Designing a nanobody against lumazine-binding protein

The target, lumazine-binding protein from Pseudomonadota: MSVKVSVDDIDGITEVLNVYMNAAESGTGEEMSAAFHKDATIFGYVGDKLAFNGPIKDLYDWHNSNGPAKNVQSRITNIDIVGTVAHARVEAENWTNFKFSDLFLLLKLDGKWTIVNKVFHLHA

The starting nanobody, numbered sequentially: EVQLLESGGGEVQPGGSLRLSCAASGFTLSEYSFSWYRQAPGKQREWVSVISASGSTGYAESVKGRFTISRDNAKNTLYLQMSSLRAEDTAVYYCVRRPRWFLGKRRPNDSYWGQGTLVTVKP

A model of the two together, with the target as the first chain:
């Protein structure tokens, strides 16, 4: 089994993260869903409440209620690929005075990279 | 100079089909992801479809199974094939080139929008 990182895999993961980040910045929850597996999951705290605890659809609904983060500044800070699985990290700042660290798990499914899990930390 | 020029709009009967084109110039289409958006009179813009640089596609639920996004890299052109058209599909349709983020970098540009093409589905 090769663990070498290929340009095609880096590009594929970058592209799916771009779908997510573009939807967050200027799109809808429905556009955001194109980056995720239909059964993807999300977990994370808002304050002391585990506000996201299961289905990724909760993220789309939250995004639709809160609107796009037009002034957000985001960066992909890490991509780590092992065969058909990957981990990625996105840092987002200036989201209406919020800062998020997003950790993603990705799967290469039918030749295409898809996010299957998001776990996030909301910074104070 | 970056340009996106939509075409293929027009009037069509309910149940009919149209193919929208978005001709790109000033850049290589295959390097970017693209979305189609639409805006009906008096309504907010709504997302229709996306195609990534790798060819992965996504669709709004309202058009899934009826619309197909595609591209022809040799012609530097993006397409939206629309079938089973309904009155609620009446809108100006825009192709949108999405910005790219690379590992460790902030992208230098925003989304670039075409001028739009009108699709009217007659009552």
């Amino acid at each position: 089994m090769s663990v070498k990182v290929s340009v095609d895999d880096i590009d594929g993961i970058t592209e799916v993260l771009n779908v997510y980040m573009n939807a967050a910045e200027s799109g809808t929850g429905e556009e955001m869903s194109a980056a995720f597996h239909k059964d993807a999951t999300i977990f994370g705290y808002v304050g002391d409440k585990l506000a996201f605890n299961g289905p990724i659809k909760d993220l789309y609904d939250w995004h639709n209620s809160n609107g796009p983060a037009k002034n957000v500044q985001s960066r992909i800070t890490n991509i780590d690929i092992v065969g058909t699985v990957a981990h990625a990290r996105v840092e987002a700042e200036n989201w209406t005075n919020f800062k998020f660290s997003d950790l993603f798990l990705l799967l290469k499914l039918d030749g295409k990279w898809t996010i299957v899990n998001k776990v996030f930390h909301l910074h104070a | 100079e970056v340009q996106l020029l939509e075409s293929g709009g027009g009037e069509v009967q309910p149940g009919g089909s149209l193919r929208l084109s978005c001709a790109a110039s000033g850049f290589t289409l295959s390097e970017y992801s693209f979305s189609w958006y639409r805006q009906a009179p008096g309504k907010q813009r709504e997302w229709v479809s996306v195609i990534s640089a790798s060819g992965s596609t996504g669709y709004a639920e309202s058009v899934k199974g009826r619309f197909t996004i595609s591209r022809d890299n040799a012609k530097n052109t993006l397409y939206l094939q629309m079938s089973s058209l309904r009155a609620e599909d009446t809108a100006v349709y825009y192709c949108v080139r999405r910005p790219r983020w690379f590992l460790g970098k902030r992208r230098p540009n925003d989304s670039y929008w075409g001028q739009g093409t009108l699709v009217t589905v007659k009552p």

All structures and binding outcomes here are computed predictions, not measurements.

Round 1. Problem: What follows from editing the binder V to P at position 50, S to T at 54, S to D at 56 and F to Y at 102? S54 rests against target E15, while the others graze target A34, K112, T14 and I76. Solution: Predicted affinity decreases sharply, and no reliable complex emerges. Proline may distort its strand, but no edit can be singled out.

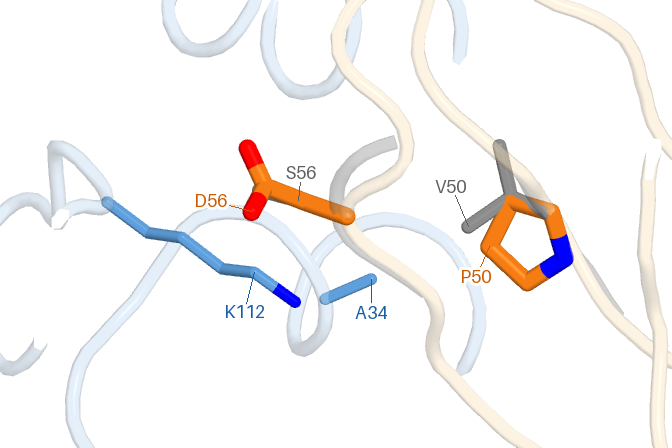
V to P at 50 and S to D at 56, overlaid on the earlier pose, with old side chains gray, new ones orange, and target A34 and K112 blue. Only one of the repeated predictions is pictured each time, with dashes for its possible hydrogen bonds; the text goes by what most predictions agree on, which may be fewer bonds.

Round 2. Problem: What about S to N at position 35, A to R at 53, S to K at 54 and R to F at 98? A53 and S54 touch target E15, S35 hydrogen-bonds to target E31, and R98 forms a salt bridge with E31. Solution: The variant comes out far behind in the prediction. Its placement is uncertain, plausibly because E31 loses its partners.

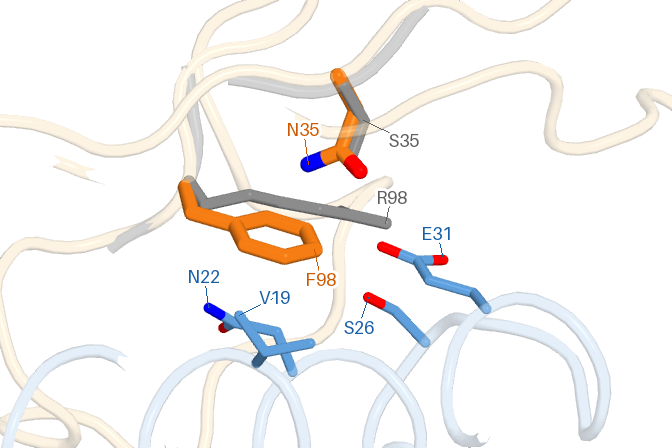
R to F at 98 and S to N at 35, overlaid on the earlier pose near target N22, S26 and E31.

Round 3. Problem: How do A to K at position 53 and S to A at 56 fare? A53 lies against target E15, and S56 skims target K112. Solution: The modelled interaction gets much weaker. No dependable structure shows why, and the starting design remains the baseline.

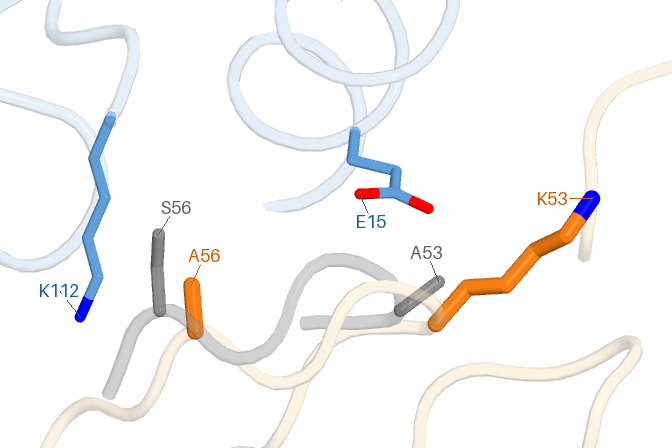
A to K at 53 and S to A at 56, near target E15 and K112.

Round 4. Problem: Binder W101 touches target N18, M21 and N22 and hydrogen-bonds to the backbone of S74. What does W to Y at position 101 do? Solution: Predicted affinity increases, and the edit joins the baseline. Tyrosine sits among target T14, L17, N18, R75 and I76 and hydrogen-bonds to S74. Its smaller ring may fit better between helix and strand.

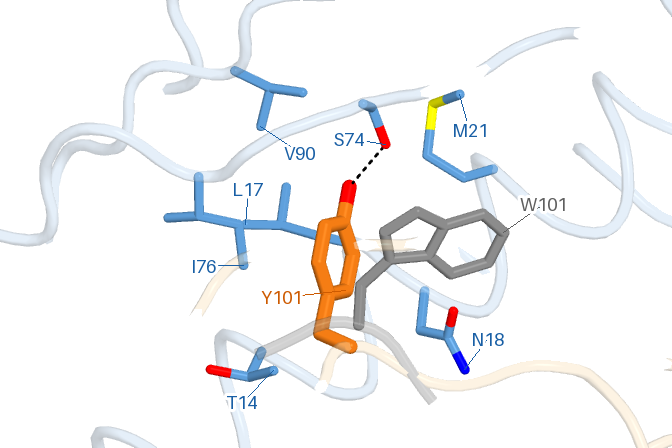
W to Y at 101, among target T14, N18, S74 and I76.

Round 5. Problem: Binder R106 forms a salt bridge with target E25 and hydrogen bonds with N18, N22 and S74. What comes of R to G at position 106? Solution: Predicted affinity holds about level, and the baseline stays. Glycine only brushes target S74 and R75, so the contacts do not explain this tolerance.

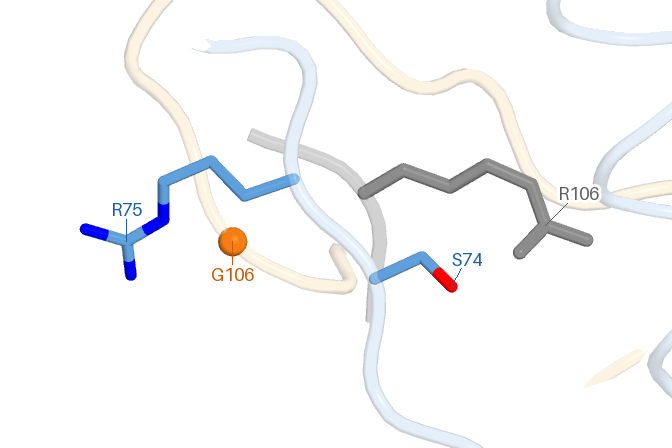
R to G at 106 near target S74 and R75, with the old binder overlaid on the new pose.

Round 6. Problem: Binder S52 and S54 both lean on target E15. What happens with S to T at position 52 and S to R at 54? Solution: The modelled interaction gets much stronger, and both edits are kept. T52 hydrogen-bonds to E15, R54 forms salt bridges with target D8 and D11, and binder S111 gains a hydrogen bond to target E25. Positive charge probably suits this acidic helix, though neither edit is tested alone.

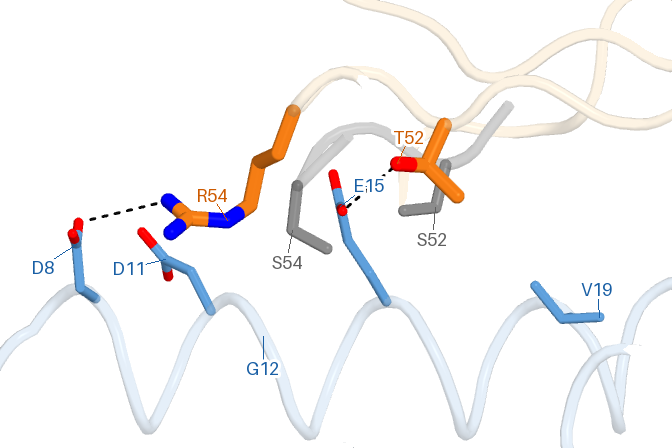
S to T at 52 and S to R at 54, near target D8, D11 and E15.

Round 7. Problem: Binder N109 has no lasting contact with the target. Does N to G at position 109 matter? Solution: The prediction hardly moves, and the edit is set aside. Glycine makes no stable contact either, which is the likely reason.

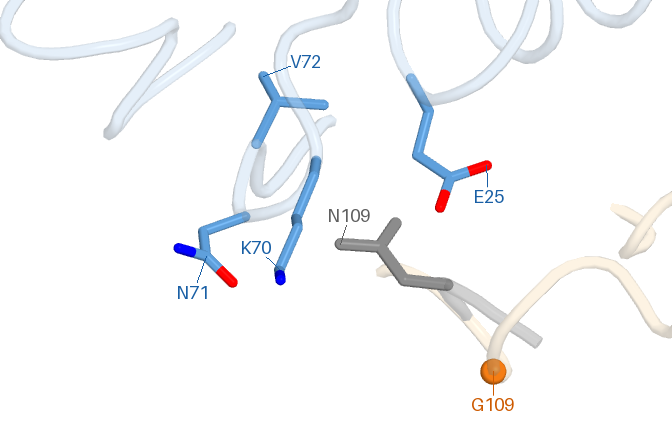
N to G at 109, with target E25, K70, N71 and V72.

Round 8. Problem: Binder S56 hydrogen-bonds to target K112, while G58 has no regular partner. What do S to R at position 56 and G to F at 58 bring? Solution: The variant roughly ties in the prediction and is not adopted. R56 meets target K112 and the backbone of W113, and F58 rests on target A34. Lost contacts elsewhere, including binder L103 with target I76, may offset these.

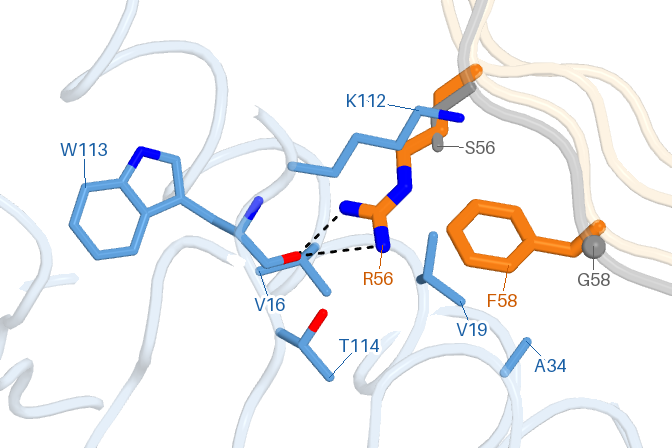
S to R at 56 and G to F at 58, near target A34, K112 and W113.

Round 9. Problem: In the current baseline, Y101 lies against target N18 and M21. How does Y to H at position 101 compare? Solution: It is inferior by the score. Histidine keeps both contacts and reaches target I76, but binder R107 and S111 let go of target E25. The smaller ring may shift the surrounding loop.

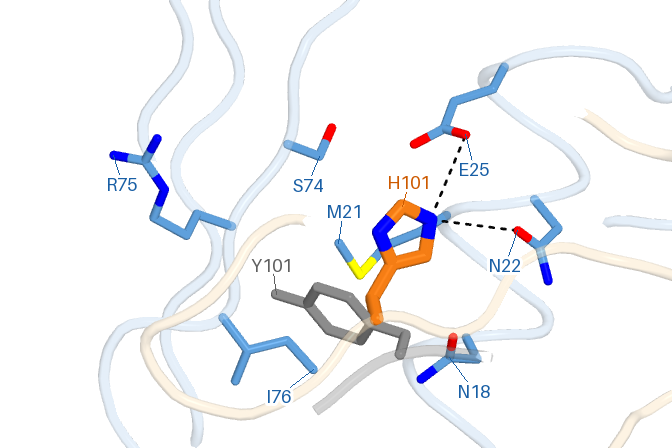
Y to H at 101, near target N18, M21 and I76.

Round 10. Problem: Binder G58 still lacks a partner, and R106 now only skims target Q73, S74 and R75. What of G to F at position 58 with R to P at 106? Solution: The modelled interaction is about as strong as before, so the baseline stands. F58 touches target A34 and P106 touches target R75, apparently for little net gain.

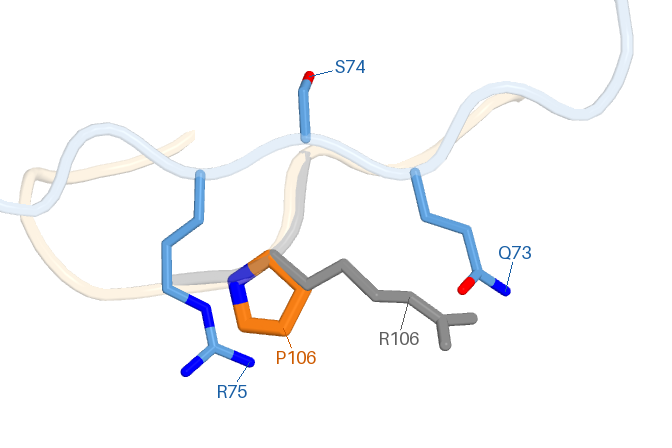
R to P at 106, beside target Q73, S74 and R75.

Round 11. Problem: Binder R98 touches target N22, hydrogen-bonds to S26 and pairs with the charge of E31. What does R to S at position 98 do? Solution: It is expected to hurt greatly. Serine scarcely reaches N22, and binder S35 and Y37 also lose contacts with E31. The long, charged arginine seems to hold this polar network together.

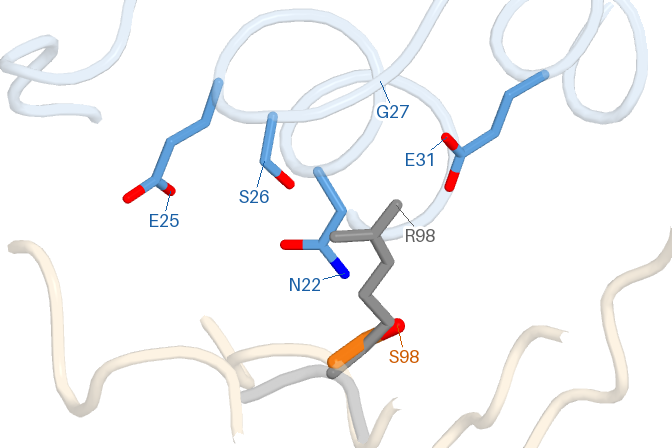
R to S at 98, near target N22, S26 and E31.

Round 12. Problem: What if S to R at position 56, G to F at 58, R to N at 100 and N to G at 109 come together? Among the old residues, only S56 has a consistent contact, its hydrogen bond to target K112. Solution: The variant comes out ahead in the prediction, and all four edits enter the baseline. R56 meets target E15, K112 and the W113 backbone, F58 covers target A34, and N100 grazes target N18. Binder R54 gains a salt bridge to E15. The edits at 56, 58 and 109 are neutral in earlier rounds, so the gain may reflect N100 or the combination.

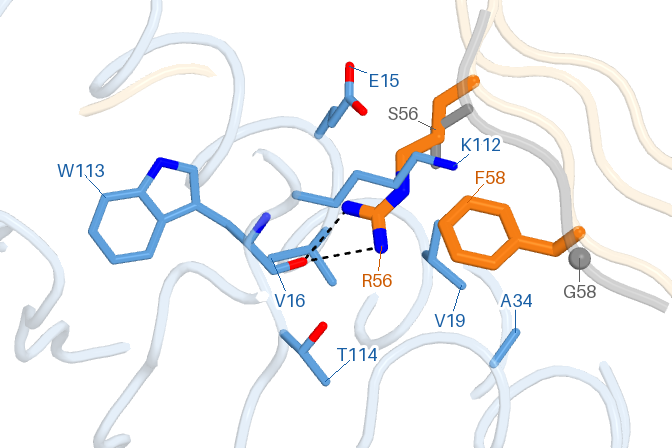
S to R at 56 and G to F at 58, near target E15, A34, K112 and W113.

Round 13. Problem: Binder R54 forms salt bridges with target D8 and E15, as R98 does with target E31. What follows R to E at position 54 and R to G at 98? Solution: Predicted affinity decreases steeply, with no trustworthy placement. The acidic helix probably repels glutamate, although losing R98 could suffice by itself.

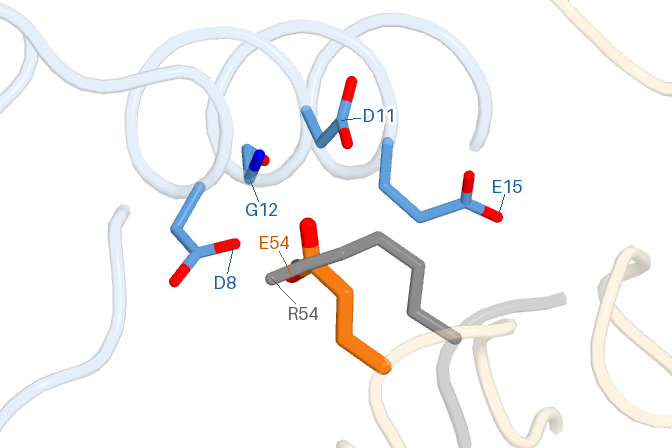
R to E at 54, near target D8, D11 and E15.

Round 14. Problem: Binder S33 has no settled contact, while S111 hydrogen-bonds to target E25 and S26. How do S to G at position 33 and S to T at 111 fare? Solution: They are about even with the baseline by the score and are not kept. Threonine makes the same bonds, presumably because it retains a hydroxyl.

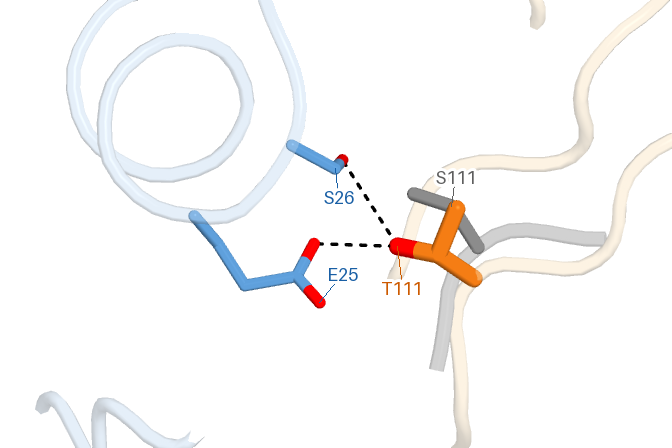
S to T at 111, beside target E25 and S26.

Round 15. Problem: Binder F102 just brushes target I76. What does F to R at position 102 change? Solution: Predicted affinity is essentially unchanged, and F102 stays. Arginine only grazes target T14 and I76, suggesting a peripheral position.

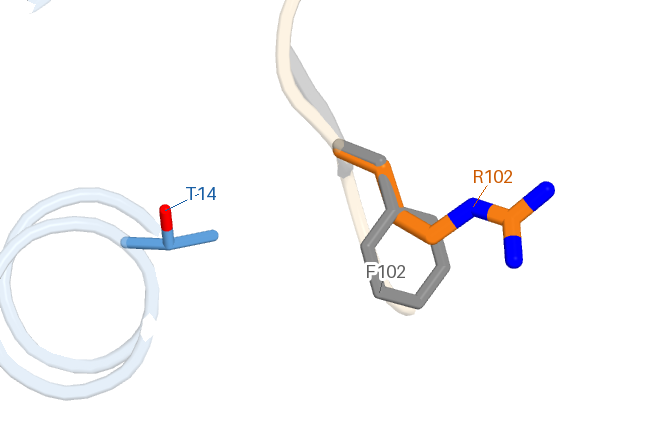
F to R at 102, near target T14.

Round 16. Problem: Binder Y101 nestles against target N18, M21 and S74. What results from Y to M at position 101? Solution: The modelled interaction gets weaker. Methionine touches target T14, N18 and I76, while binder R54 loses its salt bridge to target E15 and binder L103 leaves I76. A flexible chain may brace this site less well than tyrosine's ring.

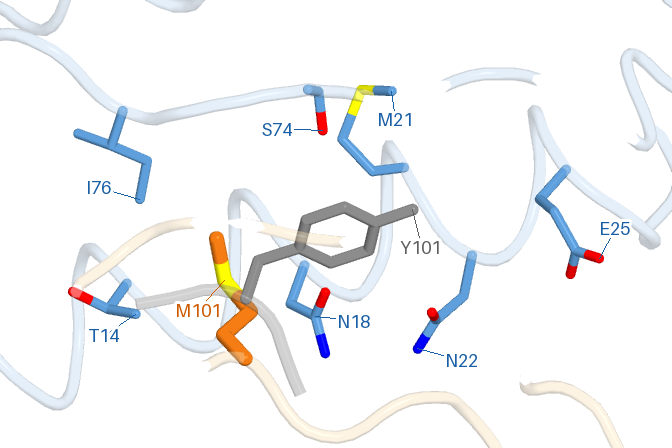
Y to M at 101, among target T14, N18, M21 and I76.

The best design comes from round 12 and is far ahead of the start in the prediction: EVQLLESGGGEVQPGGSLRLSCAASGFTLSEYSFSWYRQAPGKQREWVSVITARGRTFYAESVKGRFTISRDNAKNTLYLQMSSLRAEDTAVYYCVRRPNYFLGKRRPGDSYWGQGTLVTVKP

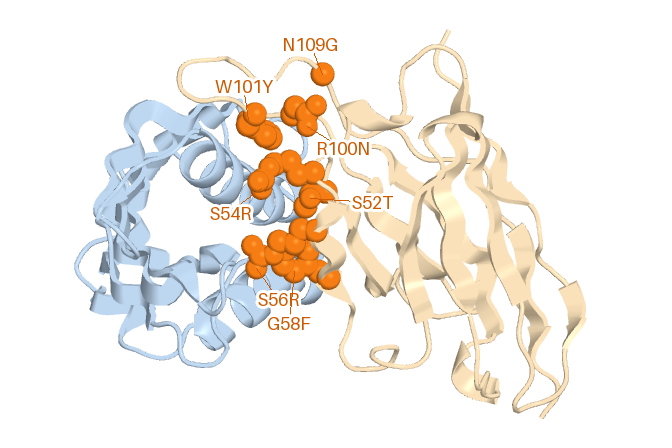
The final complex, with the target pale blue, the binder pale orange and side chains that differ from the start as orange spheres.

What does this target want? The predictions favor positive charges and hydrogen-bond donors placed against its acidic helices. Binder R98, supported by S35 and Y37, engages target E31, while binder T52 and R54 address target D8, D11 and E15. At binder position 101, tyrosine is preferred to tryptophan, histidine or methionine. Binder W47 and L103 supply packing, though neither is varied, and R56, F58, N100 and G109 are expected to help as a group.

The predictions argue against removing R98 and, less directly, against an acid at 54. Extra positive charge is not enough, since both variants with a basic residue at 53 fall far behind, albeit with other edits present. Binder positions 102, 106 and 109 tolerate the edits tried but offer no predicted gain alone.